# A nanobody on the helix and strand of a Gnk2-homologous domain

The surface this nanobody covers is a helix and a neighboring strand, where exposed hydrophobic side chains lie beside a run of aspartates. It belongs to a Gnk2-homologous domain-containing protein from Linum trigynum, and the sequence used may be a single domain. All structures and effects on binding here are computed, and none has been measured at the bench.

Target sequence: MAAAFIFSDGIFVAVVESGPNLTKVYHDCGLKQEISKEMRSLAIFSLGDAIDDAQPGHDPSCKVYVQGYLTVAASAYCFGSISPVDCKDCLHKSGNRLMYKLCPRSFGGQLEVGDCWVKYDTSRFCD

Starting nanobody: QVQLVESGGGLVQAGGSLRLSCAASGITFSGSSFGWYRQAPGKERELVAGILRKSGGTYYADSVKGRFTISRDNAKNTVYLQMNSLKPEDTAVYYCAARSPSSSGFDYWGQGTQVTVSS

Backbone model:
Amino acid sequence: MAAAFIFSDGIFVAVVESGPNLTKVYHDCGLKQEISKEMRSLAIFSLGDAIDDAQPGHDPSCKVYVQGYLTVAASAYCFGSISPVDCKDCLHKSGNRLMYKLCPRSFGGQLEVGDCWVKYDTSRFCD
Amino acid sequence: QVQLVESGGGLVQAGGSLRLSCAASGITFSGSSFGWYRQAPGKERELVAGILRKSGGTYYADSVKGRFTISRDNAKNTVYLQMNSLKPEDTAVYYCAARSPSSSGFDYWGQGTQVTVSS
């Protein structure tokens, strides 16, 4: 963990900068495309729920939402050596990258980066 | 033992408002996410609104966006659904549902409260 120092009012303040490793390992978009606007909103919400519950070094967080006959599931996982702050940062940035950049129209997708992994799908994969 | 108790349902004219309440007990309230579902006769259960535990992020079905607001009061262990500009198609039994920490699905459900919107 790198430390930086800033001088302010005659006092040195140690600013510890750490950040997760966001280097892409891989991603995959599901084959089914043209997700509806409402289902996409539910997928984004479900991933937010999974991210809220994720903890480094613990089993993947996985959340299921049912909407009529349809299901959305989302999962989030932080690899075990990072801080809780870095875990949340990794998951939020990776979720945004997956949902808005890599797989914006897909019914499912996943992204693994150096420190975390995110997934969503219109299925009950949280079993 | 976890209990979710809905209240605030009733009969209202179209264009009116109701506020539903869901009192939760026996659950770690601040660590739970909540949803309001509704079910009309002959229809599938619909997630109307959801609210996350920490961020307070919300979800609304397209049919209720701009008219309904979900909120939570952690001090009172209560979730609310403010329903404005009600329409006859909002008529349904409304259920409160809770997802406890680390659970993948909604674990707990209330008994439901009837909302009837007349023209």
């Amino acid at each position: 963990m790198a430390a930086a120092f800033i001088f302010s009012d005659g006092i040195f303040v140690a600013v510890v900068e750490s950040g997760p490793n966001l280097t892409k390992v891989y991603h995959d978009c599901g084959l089914k495309q043209e997700i509806s606007k409402e289902m996409r909103s539910l997928a984004i919400f479900s991933l937010g729920d999974a991210i809220d519950d994720a903890q480094p070094g613990h089993d993947p967080s996985c959340k299921v939402y049912v909407q009529g006959y349809l299901t959305v599931a989302a999962s989030a996982y932080c690899f075990g050596s990072i801080s809780p702050v870095d875990c949340k940062d990794c998951l939020h940035k990776s979720g945004n990258r997956l949902m808005y950049k890599l797989c914006p129209r897909s019914f499912g997708g996943q992204l693994e980066v150096g420190d975390c992994w995110v997934k969503y799908d219109t299925s009950r994969f949280c079993d | 033992q976890v209990q979710l108790v809905e209240s605030g349902g009733g009969l209202v004219q179209a264009g009116g408002s109701l506020r539903l309440s869901c009192a939760a007990s026996g659950i770690t309230f601040s660590g739970s996410s909540f949803g309001w579902y509704r079910q009309a006769p002959g229809k599938e259960r619909e997630l109307v609104a959801g609210i996350l535990r920490k961020s307070g992020g919300t979800y609304y079905a397209d049919s209720v966006k701009g008219r309904f607001t979900i909120s939570r009061d952690n001090a009172k262990n209560t979730v609310y659904l403010q329903m404005n500009s009600l329409k006859p198609e909002d008529t349904a039994v409304y259920y409160c549902a809770a997802r406890s920490p680390s659970s993948s699905g909604f674990d707990y459900w209330g008994q439901g409260t009837q909302v009837t919107v007349s023209s």

Residues are numbered sequentially along each chain, with no antibody scheme. On the helix, the nanobody's Leu52 and Tyr59 rest against target Phe45, while its Ser33, Arg53 and Arg99 meet the aspartates. The CDR3 backbone hydrogen-bonds to the strand, and framework residues reach target Gln67 and Tyr69. Each variant is built on and compared with the incumbent, the best design so far.

## CDR3 along the strand

The first variant swaps Gly105 to Pro in CDR3 and is expected to be a weaker binder. The glycine only grazes target Val64, yet with proline there is no reliable placement of the nanobody. Proline restricts the backbone and lacks an amide hydrogen, which may disturb the loop's fit along the strand. The starting design remains the incumbent.

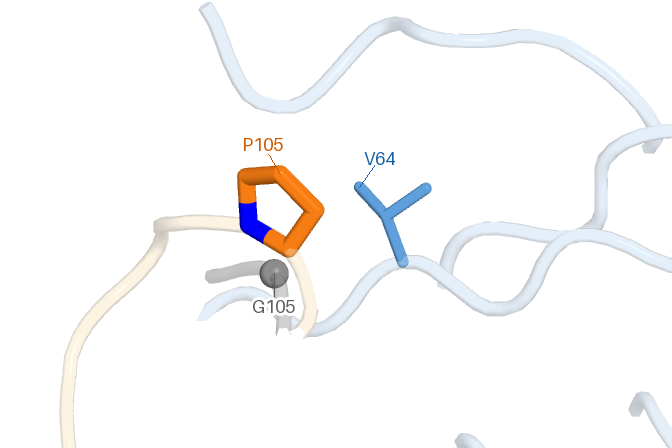
Gly105 to Pro, overlaid on the earlier pose beside target Val64, with the old residue gray, the new one orange and the target blue. These views use one predicted model apiece and draw its polar contacts as dashes; the text counts only contacts that most of the models share.

Next door, Ser104 to Arg is favored by the calculation and becomes the incumbent. The backbone-to-backbone hydrogen bond with target Val64 survives. The longer side chain also lies against target Cys126, hydrogen-bonds to its backbone and forms a salt bridge with target Asp127. Elsewhere, the nanobody's Lys54 gains a hydrogen bond to the backbone of target Asp52. Arginine probably helps by reaching surface that serine is too short to touch.

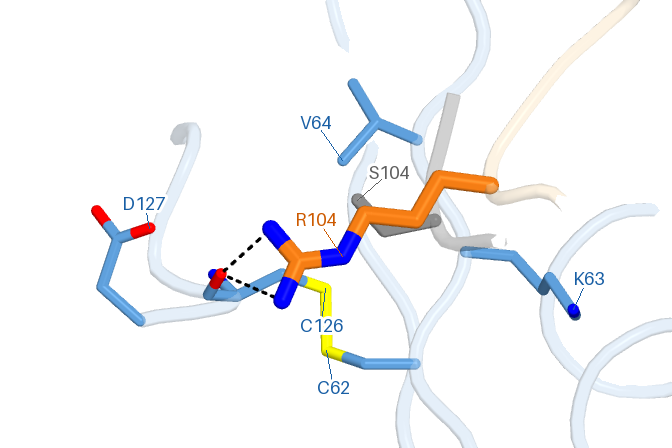
Ser104 to Arg, with target Cys62, Lys63, Val64, Cys126 and Asp127.

## CDR2 on the hydrophobic face of the helix

Swapping Tyr59 to Ile in CDR2 is strongly disfavored by the calculation. The tyrosine covers target Ser41, Leu42 and Phe45 and hydrogen-bonds to target Glu38 and Gln67, whereas the isoleucine variant finds no convincing pose. Hydrophobicity alone seems insufficient, perhaps because a short, branched side chain cannot span the patch as a flat ring does.

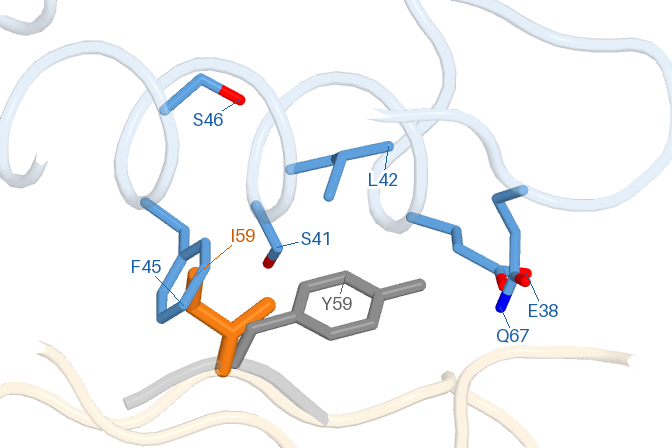
Tyr59 to Ile on the earlier pose, with target Glu38, Ser41, Leu42, Phe45 and Gln67.

A variant combining Gly50 to Leu with Tyr59 to Arg is expected to be a much weaker binder. Gly50, also in CDR2, just brushes target Phe45, and the new complex is too uncertain to yield contacts. Leucine could crowd that spot, and arginine puts a charge where the ring meets hydrophobic surface. Either could be responsible, and neither is kept.

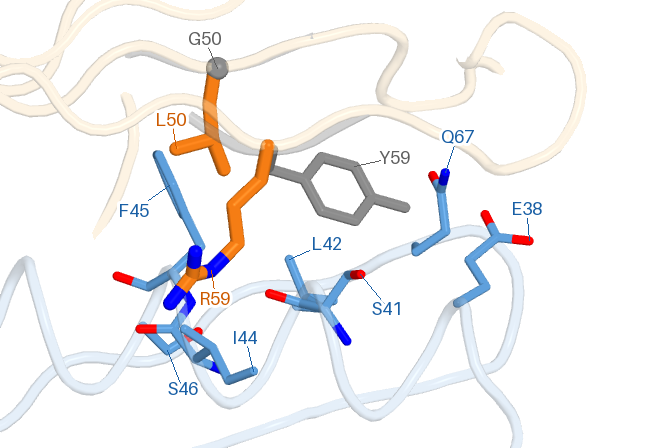
Gly50 to Leu and Tyr59 to Arg on the earlier pose, near target Glu38, Leu42, Phe45 and Gln67.

## Around the aspartates

The calculation strongly disfavors Arg99 to Tyr in CDR3. In the incumbent, this arginine forms salt bridges with target Asp49 and Asp53 and lies against target Lys63 despite their like charges. Tyrosine instead settles against target Tyr65, and the pose shifts. Some new contacts appear, but the nanobody's Leu47 loses its hydrogen bond to target Gln67, and its Arg53 and Lys54 lose theirs to the backbone of target Asp52. Arg99 thus appears to help position the whole nanobody.

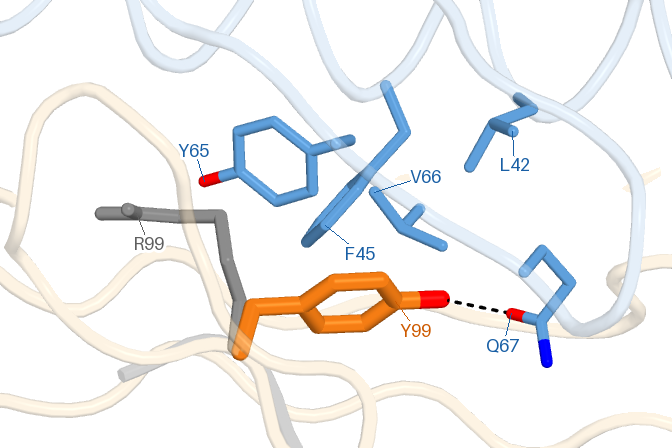
Arg99 to Tyr, with the old binder laid onto the new pose, near target Phe45, Tyr65 and Gln67.

With Lys54 to Leu in CDR2 and Ser103 to Arg in CDR3, the design is expected to be a stronger binder, and both swaps carry forward. Lys54 touches target Asp52 but also sits near the positive charge of target Lys88. Leucine keeps the packing, hydrogen-bonds to that aspartate through its own backbone, and removes the like-charge pairing. Arg103 simply retains serine's backbone hydrogen bond to target Lys63, while the nanobody's Ser102 loses one to target Asp53. Relief of repulsion is a plausible reason for the gain, although neither swap is tested alone.

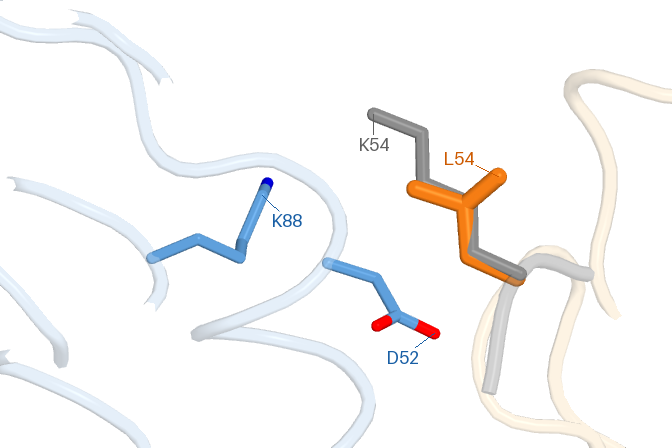
Lys54 to Leu, with target Asp52 and Lys88.

Pairing Ser33 to Lys in CDR1 with Arg99 to Leu is heavily disfavored by the calculation. The serine hydrogen-bonds to target Asp49, which is also one of the arginine's salt-bridge partners, and without them no dependable pose emerges. A lysine near an aspartate might look attractive, but in this pairing it apparently cannot replace the charge removed from position 99.

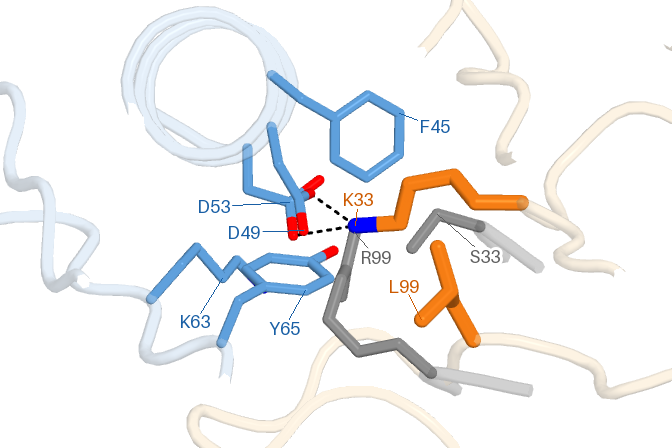
Ser33 to Lys and Arg99 to Leu, with target Phe45, Asp49, Asp53, Lys63 and Tyr65.

## CDR2 and CDR1 near the middle of the helix

Gly50 to Pro together with Ile51 to Phe gives a design expected to bind far more weakly. Both original CDR2 residues make only glancing contact with target Phe45, and the variant cannot be placed with confidence. So little direct contact is at stake that a change in the nanobody's own shape, from a constrained backbone or added bulk, seems the likelier cause.

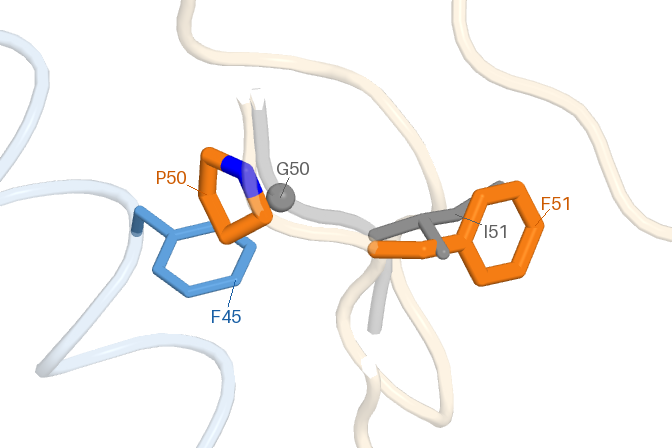
Gly50 to Pro and Ile51 to Phe, overlaid on the earlier pose beside target Phe45.

The next variant swaps Leu52 to Lys and Tyr59 to Lys, and the calculation disfavors it by a wide margin. Leu52 lies over target Phe45, Gly48 and Asp49, adjoining the patch under the nanobody's Tyr59. The lysine version has no trustworthy pose. Although the helix is acidic, these positions cover largely nonpolar surface, where burying a charge is probably costly.

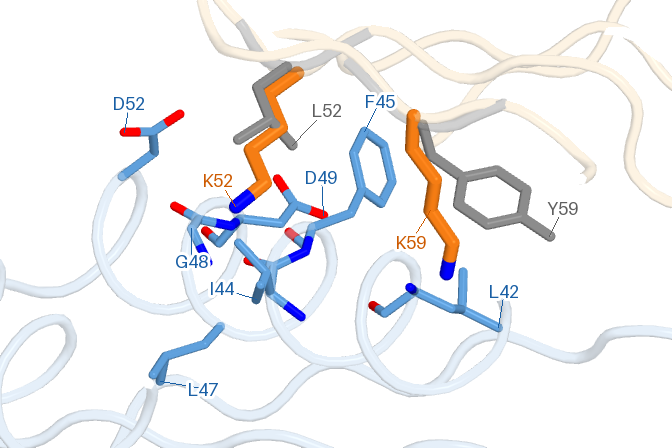
Leu52 to Lys and Tyr59 to Lys on the earlier pose, near target Leu42, Phe45, Gly48 and Asp49.

In CDR1, Phe34 to Tyr is expected to make a much weaker binder. Neither residue touches the target consistently, so direct contacts do not explain the result. Elsewhere the nanobody's Leu47 gains contact with target Tyr65, but its Ser33, Arg99 and Arg103 lose polar links to target Asp49, Asp53 and Lys63, respectively. The added hydroxyl may upset the internal packing that supports the loops.

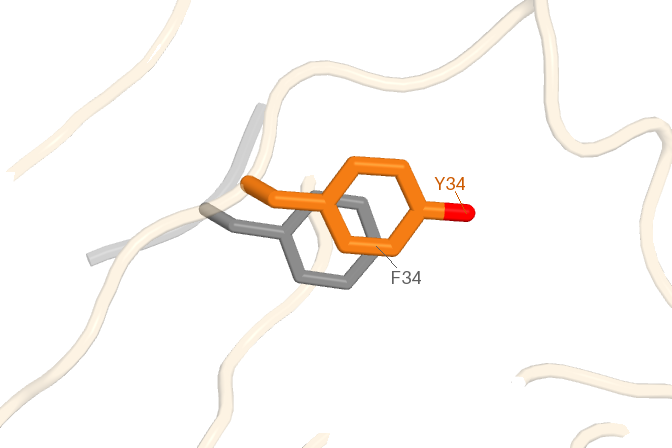
Phe34 to Tyr, with no target residue near enough to draw.

## CDR3 and its polar partners

Swapping both Arg103 to Phe and Arg104 to Gly is strongly disfavored by the calculation. The arginines hold target Lys63 and Val64 through backbone hydrogen bonds, and Arg104 also reaches target Cys126 and Asp127. Neither replacement keeps a steady contact, and the losses spread to target Glu38 and Asp49 on the helix. Even backbone contacts can depend on side chains, presumably because these influence the loop's shape.

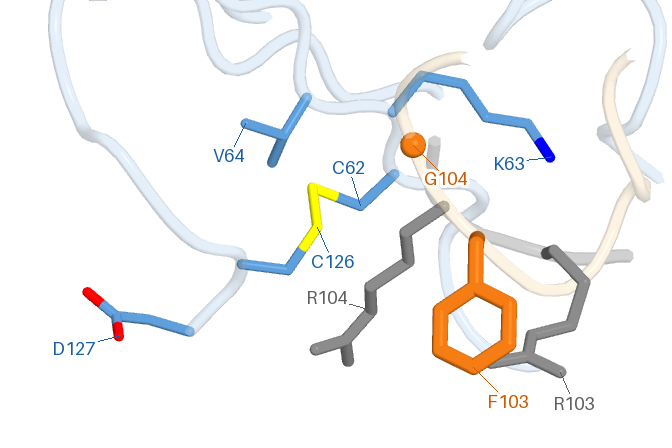
Arg103 to Phe and Arg104 to Gly, with target Lys63, Val64, Cys126 and Asp127.

The Arg99 to Lys variant is expected to be a far weaker binder. Lysine keeps the salt bridge to target Asp49 and touches target Tyr65, but the bridge to target Asp53 is gone. The pose shifts, and the nanobody's Ser33, Arg53 and Tyr59 each give up some contact. Taken with the tyrosine result, this suggests that the site needs arginine's broad guanidinium group, which can engage both aspartates at once.

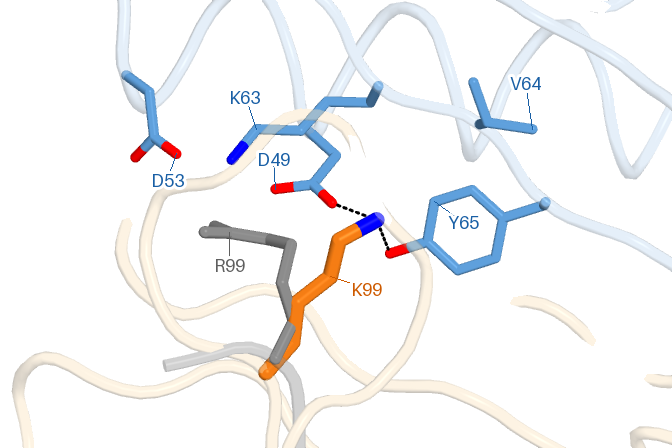
Arg99 to Lys, with target Asp49, Asp53, Lys63 and Tyr65.

## The loops across helix and strand

Arg53 to Lys with Ser55 to Thr, both in CDR2, leaves predicted binding about the same, so the incumbent stays. Here lysine reproduces arginine's contacts with target Asp52 and its salt bridge to target Asp53. Position 55 trades a faint touch on target Asp52 for one on target His92. The nanobody's Ser102 regains its hydrogen bond to target Asp53, while its Arg104 loses the bridge to target Asp127. The same substitution can evidently be tolerated at one position and costly at another.

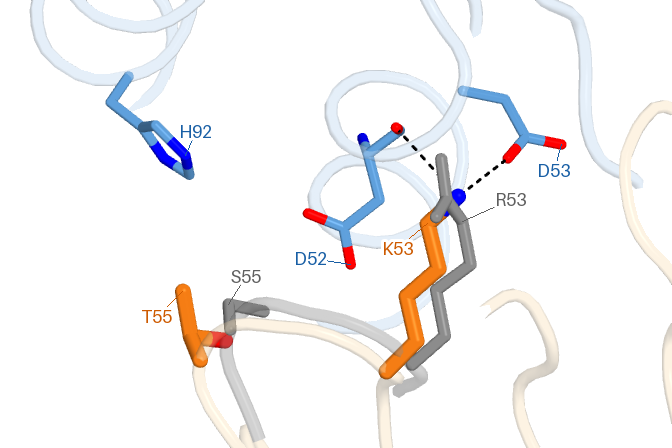
Arg53 to Lys and Ser55 to Thr, with target Asp52, Asp53 and His92.

The calculation favors Ser33 to Thr combined with Gly105 to Glu, and this variant becomes the incumbent. Threonine preserves the hydrogen bond to target Asp49 and, being larger by a methyl group, also presses against that residue and target Phe45. Glutamate rests on target Val64 and forms a salt bridge with target Arg124, although the nanobody's Arg104 loses its bridge to target Asp127. Both swaps add contacts, so the credit cannot be divided. Glutamate's fit also suggests that the earlier trouble at position 105 comes from proline itself, with no strict need for glycine.

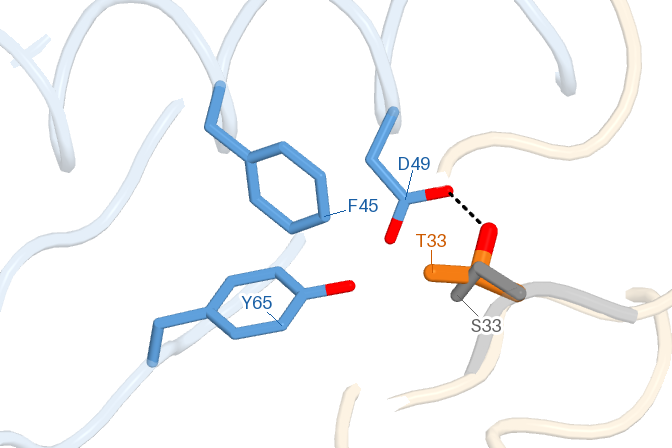
Ser33 to Thr, with target Phe45, Asp49 and Tyr65.

## CDR2 along the helix

Ser55 to Leu plus Tyr59 to Phe is neither favored nor disfavored to any clear degree by the calculation, and is not carried forward. Position 55 makes no lasting contact in either form. Phenylalanine keeps the packing on target Glu38, Ser41, Leu42 and Phe45 while giving up the hydrogen bonds to target Glu38 and Gln67. Set beside the isoleucine variant, this points to the aromatic ring as tyrosine's main contribution.

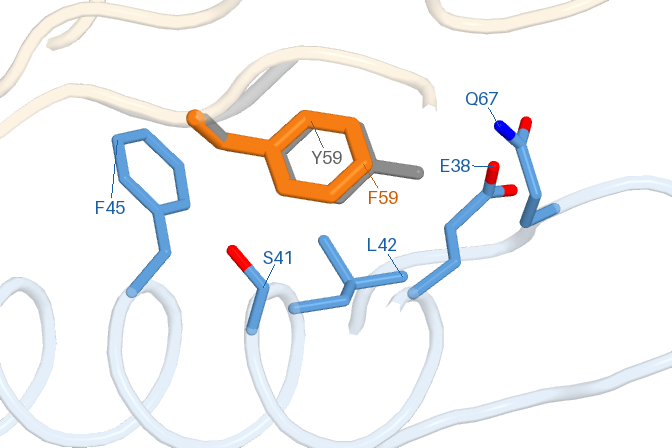
Tyr59 to Phe, with target Glu38, Ser41, Leu42, Phe45 and Gln67.

A much weaker binder is expected from Leu52 to Tyr with Tyr59 to Thr. The original residues both lean on target Phe45, and their replacements yield no credible pose. Loss of the ring at position 59 would fit the other results, though a bulky tyrosine at position 52 may also sit poorly against the helix.

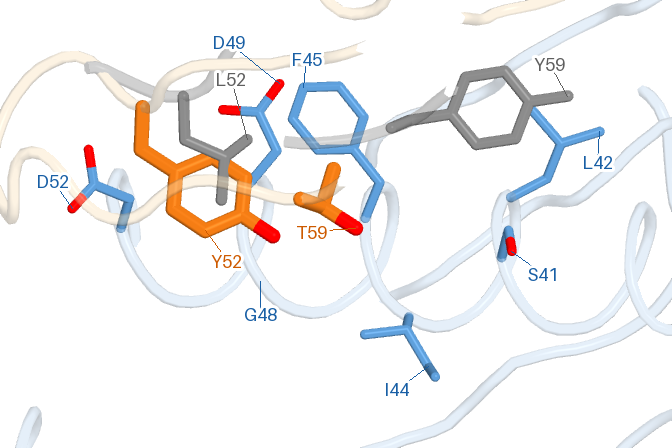
Leu52 to Tyr and Tyr59 to Thr, with target Ser41, Leu42, Phe45, Gly48 and Asp49.

With Gly57 to Ser, the nanobody is expected to bind about as well as the incumbent, which is retained. Glycine and serine alike only skim target Phe45, so the small added side chain seems to have room but nothing useful to do.

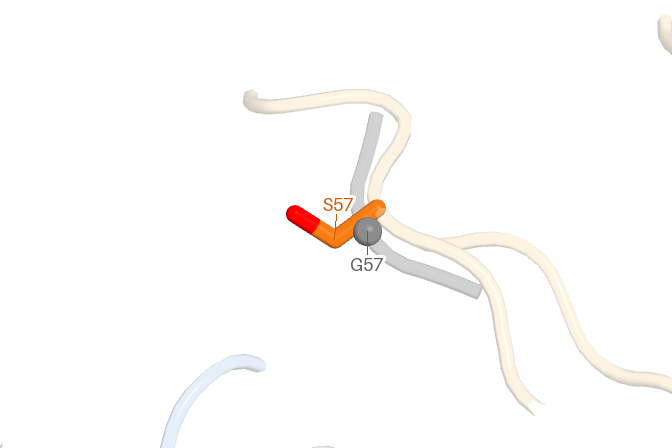
Gly57 to Ser, with no target residue close enough to be shown.

## The whole interface

The best design overall is: QVQLVESGGGLVQAGGSLRLSCAASGITFSGSTFGWYRQAPGKERELVAGILRLSGGTYYADSVKGRFTISRDNAKNTVYLQMNSLKPEDTAVYYCAARSPSRREFDYWGQGTQVTVSS

It carries Ser33 to Thr, Lys54 to Leu, Ser103 to Arg, Ser104 to Arg and Gly105 to Glu. It is expected to be a much stronger binder than the starting nanobody, and its interface is predicted with confidence.

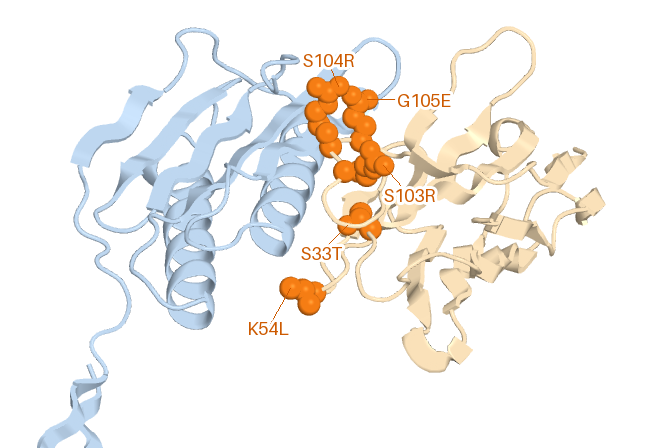
The final complex, with the target pale blue, the nanobody pale orange and side chains that differ from the start as orange spheres.

On the hydrophobic patch around target Phe45, the predictions favor an aromatic ring at nanobody position 59, with leucine retained at 52. At target Asp49 and Asp53, they favor arginine specifically at nanobody position 99, supported by a small hydroxyl side chain at 33 and either arginine or lysine at 53. Along the strand, they favor a CDR3 that keeps its backbone hydrogen bonds and extends Arg104 toward the target's C-terminus. The nanobody's Leu54 and Arg103 are favored as a pair, which removes a positive charge near target Lys88. So are its Thr33 and Glu105, which add packing and a salt bridge to target Arg124.

The predictions argue against replacing the nanobody's Arg99, removing the ring at 59, or placing proline at 105 or tyrosine at 34. They also disfavor the combinations that put lysines over the hydrophobic patch, enlarge Gly50, or strip both arginines from positions 103 and 104.